Reshaping a minibinder for a Weeksellaceae DUF4303 protein

The target is a DUF4303 domain-containing protein from Weeksellaceae: MDFNEFKNKLAESTKQAFLEIYNENPSQDIYAFALCNNDSKIAIHPSTNSIEHLEEVSDEDDYHYYKYEPSKWKFDYLGAKESFEEINQICKSIADKHDDDEDWFYQFQNQINQKCIEVLEELKKEDFFSKQTGKEVFLNFSVIDDDLNNEKQRKIISQLNDNHYREDYFEWMKTWDKNKKRAL

The starting binder has 66 residues: KTPGEIQNEKNLAAIAEAERVAARDGSEELKALLQEWREAKAADPTIFVPKELARRIRRVLYRKSQ

Backbone model:
């Protein structure tokens, strides 16, 4: 795979997805955007959320989970659908050629994940999201059903956010330890 | 609930699906992974599903659905 060509296509699809959701939903207070991949396959999708949705569905106990987890967002899997389907078909075609090599699959998945993070980081450096919205947008990359260790999660959040979302996320991470005894 | 607790619930659901599929089609690959889980839980009944075990189970389930 030509990863430079892939990254350029992913960047264009990412911008398209955010703009479609933002422009089609002017009454929603859009605060969050993510790229997501899958644990068991290569399937990249965008996810976007609004303050309106967060306040509608969250409660005191689960607020930060609904705030920062892309699978709980209103516009999960929405935006630039044809473009992401094309990207995912390319990835699937390549992965299918190595369908009996699990080490190759995980190495390929890691390369794809790294490109997703790079796209988001570069768009952040260009102020793409803040120029469109007039405010800071929380950015994340996640793999559905994959539980990242705390160090990797901090690194991603820090790479993508240099604002109050980063500090709020880190304060939320501190609360994860109060349930240690359940894991004994 | 923490994100880890929520993920563990999903991982247990994946194990339950793997049990159903293995019972239906006799998959030796799923049976081996399910045996790893049974051994891990026997050694420590309070353990969360090991991350790599859950990942391998999901990968097998995905390949079987193709």
């Amino acid at each position: 795979m030509d990863f430079n060509e892939f990254k350029n296509k992913l960047a264009e699809s990412t911008k398209q997805a955010f703009l479609e959701i933002y422009n089609e939903n002017p009454s929603q207070d859009i605060y969050a955007f993510a790229l997501c991949n899958n644990d068991s396959k290569i399937a990249i999708h965008p996810s976007t959320n609004s303050i309106e949705h967060l306040e509608e569905v969250s409660d005191e106990d689960d607020y930060h989970y609904y705030k920062y987890e892309p699978s709980k967002w209103k516009f999960d899997y929405l935006g630039a659908k044809e473009s992401f389907e094309e990207i995912n078909q390319i990835c699937k075609s390549i992965a299918d050629k190595h369908d009996d090599d699990e080490d190759w699959f995980y190495q390929f998945q890691n390369q794809i994940n790294q490109k997703c993070i790079e796209v988001l980081e570069e768009l952040k450096k260009e102020d793409f999201f803040s120029k469109q919205t007039g405010k800071e947008v929380f950015l994340n990359f996640s793999v559905i059903d994959d539980d990242l260790n705390n160090e990797k999660q901090r690194k991603i959040i820090s790479q993508l956010n240099d604002n109050h979302y980063r500090e709020d996320y880190f304060e939320w991470m501190k609360t994860w330890d109060k349930n240690k005894k359940r894991a004994l | 609930k923490t994100p880890g607790e929520i993920q563990n619930e999903k991982n247990l659901a994946a194990i339950a699906e793997a049990e159903r599929v293995a019972a239906r089609d006799g998959s030796e690959e799923l049976k081996a992974l399910l045996q790893e889980w049974r051994e891990a839980k026997a050694a420590d009944p309070t353990i969360f599903v090991p991350k790599e075990l859950a990942r391998r189970i999901r990968r097998v389930l995905y390949r079987k659905s193709q």

The binder's N-terminus and helix 1 lie against target Y65, W172 and W176. Helix 3 runs past target S40 and K41 to a helical surface bearing E102, F105 and Y106. Both helices reach the target's acidic loop, D145 to D147. All structures and binding outcomes here are computational estimates, with no measurements behind them. Each round alters the incumbent, the best design so far.

Binder K51, in helix 3, forms a salt bridge with target D146 and rests against D147. What does K51→S do? It is predicted to improve binding, and S51 enters the incumbent. The serine gives up the salt bridge and only grazes target D147, so the contacts do not explain the gain.

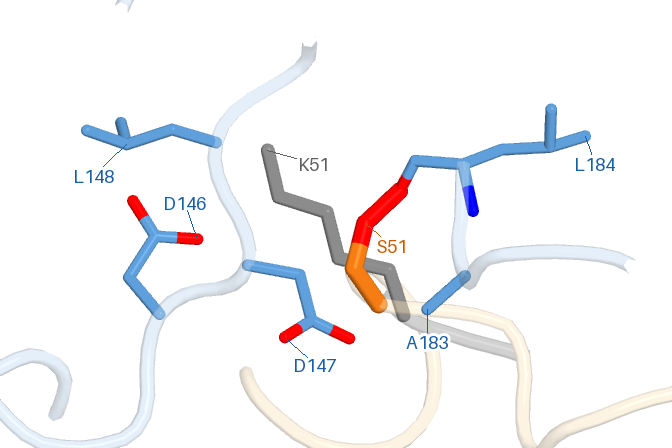
K51→S near target D146, D147 and L148, with the old side chain gray, the new one orange and target residues blue. In every panel, a dashed line is a polar contact in that particular model; a bond that most other predictions lack is treated as absent in the text.

In helix 1, binder G4 hardly reaches target D147. How does G4→R fare? This is a predicted gain, and it is kept. The arginine hydrogen-bonds to target N150 and the L148 backbone, lies against L148 and W176, and pairs with D177. Its long stem and charged tip probably suit a site that mixes nonpolar surface with hydrogen-bond acceptors.

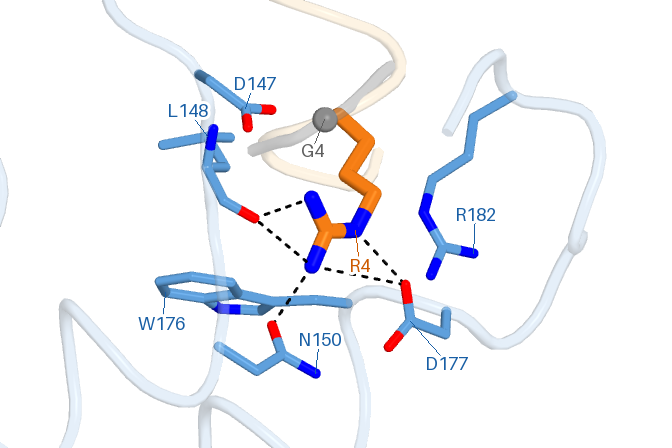
G4→R among target L148, N150, W176 and D177.

Binder R59, in helix 3, hydrogen-bonds to the target's S40 backbone, touches F105 and forms a salt bridge with E102. What follows from R59→H? The design ranks far lower. Histidine keeps the hydrogen bond and the F105 contact, but neither it nor binder R63 pairs with target E102, although binder R56 now does. A shorter, mostly neutral side chain seems a poor replacement beside this acid.

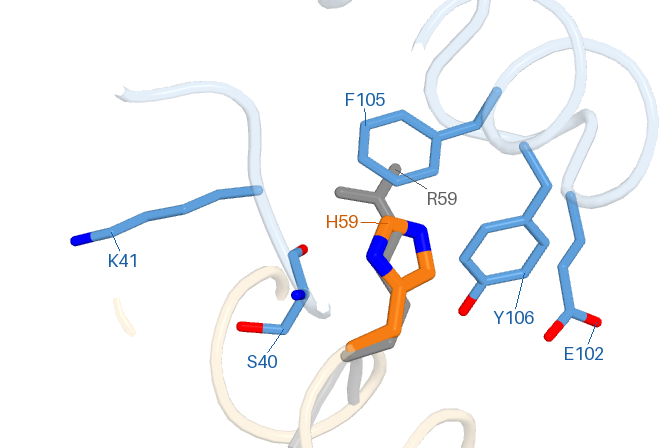
R59→H beside target S40, E102, F105 and Y106.

One turn along, binder R63 also pairs with target E102. Where does R63→N rank? Lower than the incumbent, so the arginine stays. Asparagine merely brushes target D99, and binder R59 loses its hold on E102 as well. The two arginines may support each other in engaging this glutamate.

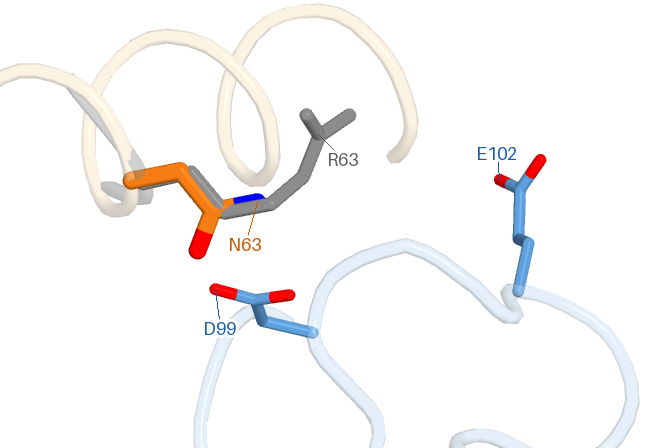
R63→N with target D99 and E102.

Binder R4 engages target L148, N150, W176 and D177, binder I6 in helix 1 touches target Y65, and binder R55 in helix 3 leans on target Y106. What happens with R4→K/I6→V/R55→N? The result is a large predicted loss. K4 retains target N150 and D177 but loses W176 and the hydrogen bond to the L148 backbone. V6 still meets target Y65, while N55 trades target Y106 for hydrogen bonds to D39 and the D145 backbone. Losing contact with the aromatic rings may matter, but the round cannot separate the substitutions.

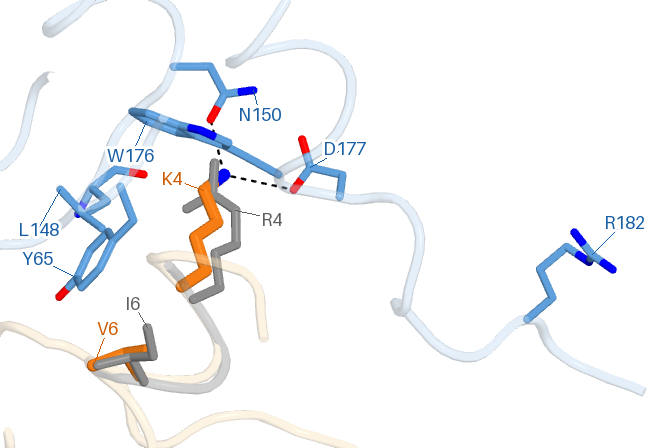
R4→K/I6→V near target Y65, L148, N150, W176 and D177.

Binder T46 sits in the loop before helix 3, with no lasting target contact in the incumbent. What is the effect of T46→S? It is predicted to be harmless, ranking about level, and the incumbent keeps T46. Serine touches target K181, but neither this contact nor threonine's methyl group appears to count for much.

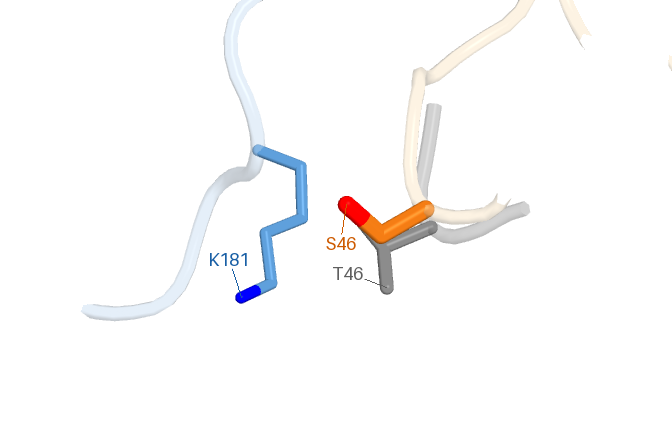
T46→S next to target K181.

Binder Q7, in helix 1, hydrogen-bonds to target D145. In the binder's loop, T46 is unengaged and F48 lies against target R182. How does Q7→F/T46→S/F48→E compare? It is predicted to impair binding severely. F7 spreads along target D145 to L148 without the hydrogen bond, and neither loop residue holds the target. Binder R4 also loses its bond to target N150, and binder R59 lets go of target E102. Since T46→S alone changes little, suspicion falls on placing a nonpolar ring against the acidic loop, replacing F48 with an acid, or both.

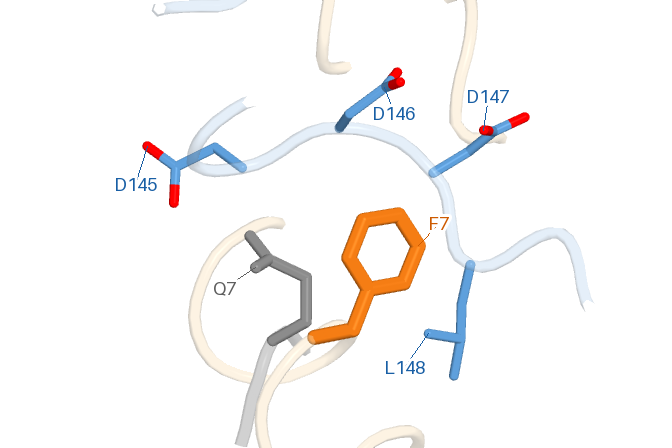
Q7→F along target D145, D146, D147 and L148.

Binder R4 reaches between target L148 and W176, binder E29 in helix 2 has no stable target partner, and binder R55 touches target Y106. What comes of R4→G/E29→D/R55→K? A predicted loss leaves the incumbent in place. G4 forfeits the arginine's contacts, D29 stays off the target, and K55 keeps target Y106 while adding a hydrogen bond to Q109. Removing R4 is the likeliest cause, because it reverses a substitution that ranks higher on its own.

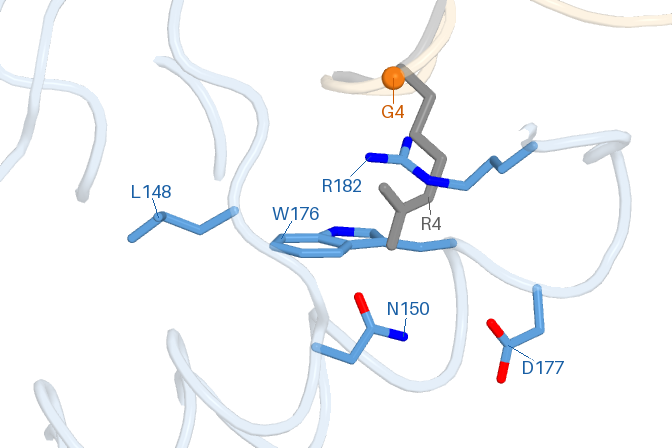
R4→G among target L148, N150, W176 and D177.

Binder Q7, F48 and R55 contact target D145, R182 and Y106, respectively. How does Q7→N/F48→I/R55→F turn out? It ranks far below the incumbent. The shorter N7 only skims target D146 to L148, I48 has no sustained contact, and F55 settles against target D39, F105 and Y106. The lost hydrogen bond to D145 or the lost positive charge near D39 could be responsible, though neither is tested alone.

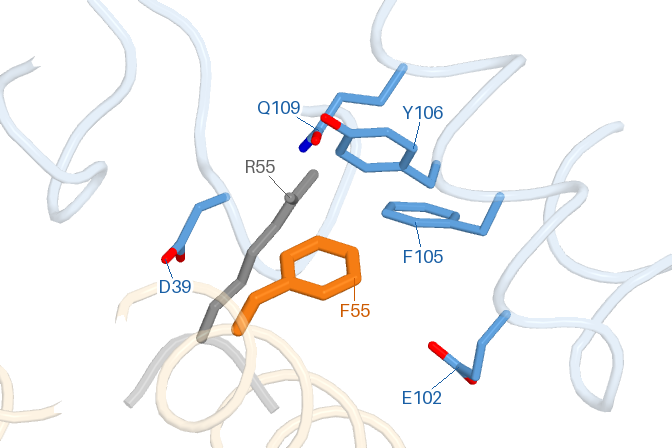
R55→F near target D39, F105 and Y106.

Binder R59 still spans target S40, E102 and F105. What does R59→T bring? It is predicted to be very harmful. Threonine scarcely reaches target S40, and the binder's neighbours loosen too: Y62 leaves target S40, and R63 loses target E102. Together with the histidine result, this suggests that the position needs arginine's reach and charge.

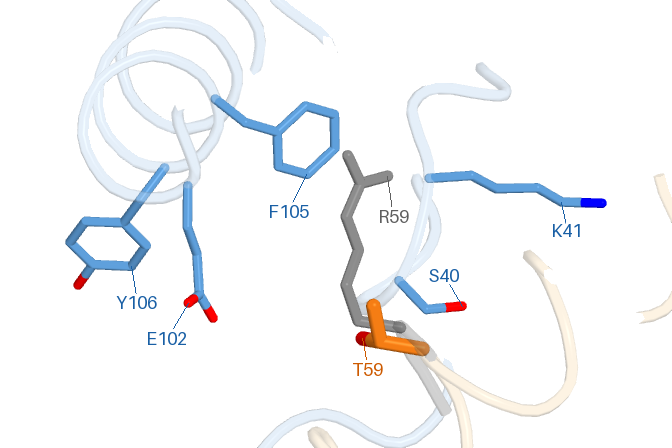
R59→T beside target S40, E102, F105 and Y106.

With binder F48 against target R182 and binder R55 against target Y106, what does F48→Y/R55→K change? Predicted binding is about the same, and the incumbent stands. Y48 shifts to target K180, while K55 stays on target Y106. Preserving a ring at one position and a long, positive side chain at the other appears to be tolerated.

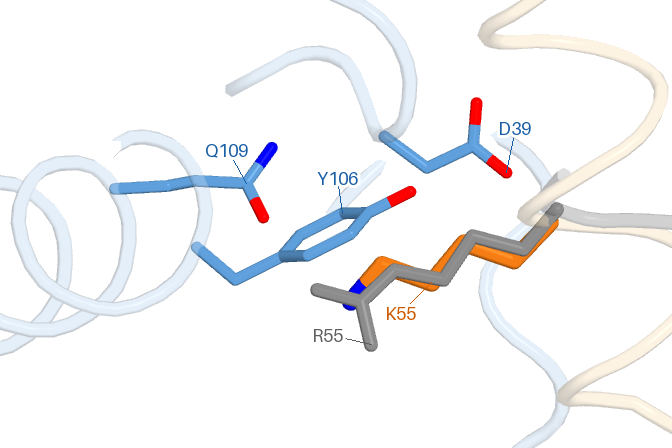
R55→K with target D39, Y106 and Q109.

In the incumbent, binder S51 now hydrogen-bonds to target D147, and binder F48 still touches target R182. Where does F48→Y/S51→R land? It ranks higher, and both substitutions carry forward. R51 forms a salt bridge with target D146 and lies against D147, whereas Y48 only grazes target N179 and A183. Binder R4 also gains a salt bridge to target D147. The contacts point toward R51, though it is not tested alone. Charge cannot be the whole reason, since lysine makes similar contacts yet ranks below serine. Arginine's broader tip may fit the acidic loop better.

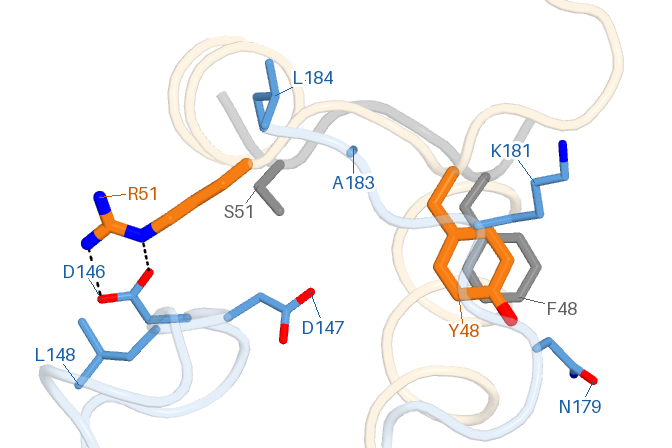
F48→Y/S51→R near target D146, D147, N179 and A183.

Binder R4 now pairs with target D147, hydrogen-bonds to N150 and the L148 backbone, and lies against W176 and the like-charged R182. Binder I47, in the loop, touches target A183. What results from R4→Y/I47→M? Predicted binding falls sharply. Y4 keeps target W176 and N150 but loses the salt bridge and the backbone bond, and M47 drifts off the target. A need for arginine's charge and multiple hydrogen-bond donors would fit every variant at position 4, although I47→M may share the blame.

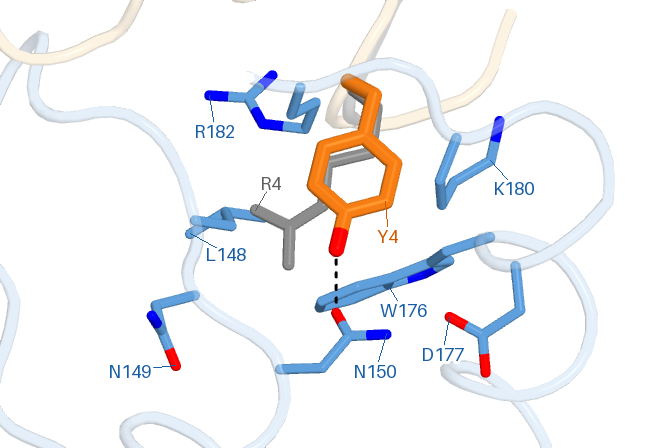
R4→Y among target L148, N150, W176 and R182.

Early in helix 1, binder P3 rests on target W172 and W176, and binder E5 hydrogen-bonds to target N179. Binder R55 now engages target D39, Y106 and Q109. How does P3→F/E5→D/R55→K fare? The combination is predicted to be helpful and becomes the incumbent. F3 keeps both tryptophans and adds target Y65. D5 preserves the bond to target N179, and K55 holds target D39 and Y106 but not Q109. Fuller packing of the aromatic patch by F3 is a plausible reason, but no single substitution can be credited.

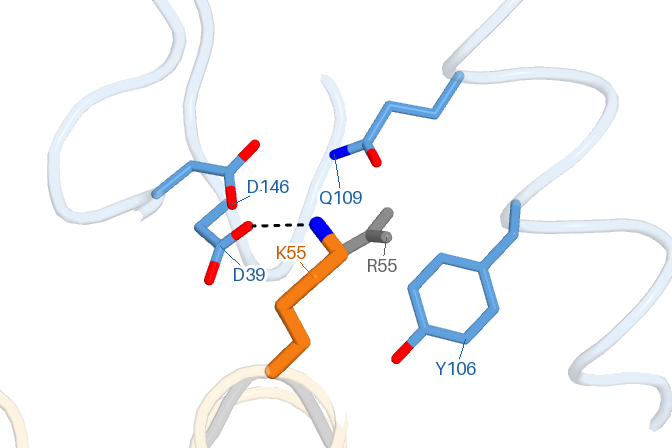
R55→K near target D39, Y106, Q109 and D146.

Just before helix 1, binder T2 hydrogen-bonds to the target's W176 backbone and nestles against W176 and K178. What does T2→D do? It is predicted to impair binding, so T2 stays. The aspartate loses those contacts and ends up near target D62, another acid. The binder shifts on the target, and its R4 loses the polar links to target D147, L148 and N150. Threonine's hydroxyl, which can donate a hydrogen bond where a carboxylate cannot, probably helps seat this end of the helix.

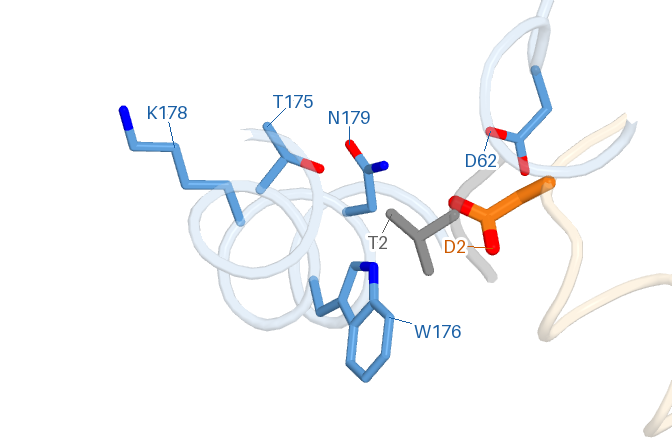
T2→D with target D62, W176 and K178.

The best design carries P3→F/G4→R/E5→D/F48→Y/K51→R/R55→K relative to the start. It ranks far higher than the starting binder, and its interface is predicted with confidence.

Its sequence is: KTFRDIQNEKNLAAIAEAERVAARDGSEELKALLQEWREAKAADPTIYVPRELAKRIRRVLYRKSQ

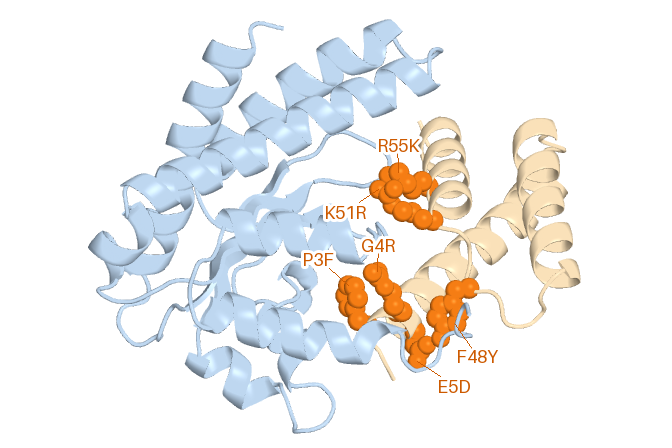
The whole final complex, with the target pale blue, the binder pale orange and the side chains that differ from the start as orange spheres.

The predictions favor a binder that covers the target's aromatic patch and offers long, positive side chains to its acids. At the binder's N-terminal end, that means threonine at 2 against target W176, and arginine at 4 reaching target D147, L148, N150, W176 and D177. Phenylalanine at 3 and isoleucine at 6 meet target Y65, and glutamine at 7 hydrogen-bonds to the acidic loop, though the evidence for these three comes only from combined substitutions.

Along binder helix 3, the predictions favor arginine at 59 and 63 near target E102, and probably at 51 beside target D146. Either lysine or arginine serves at 55, between target D39 and Y106. Binder R58 and Y62 contact the target around S40 but are never varied. The binder's loop appears to accept serine at 46 and tyrosine at 48. The changes to avoid are shorter or neutral replacements for the arginines at 4, 59 and 63, an acid at 2 and, less certainly, the loss of glutamine at 7, the ring at 48 or the positive charge at 55.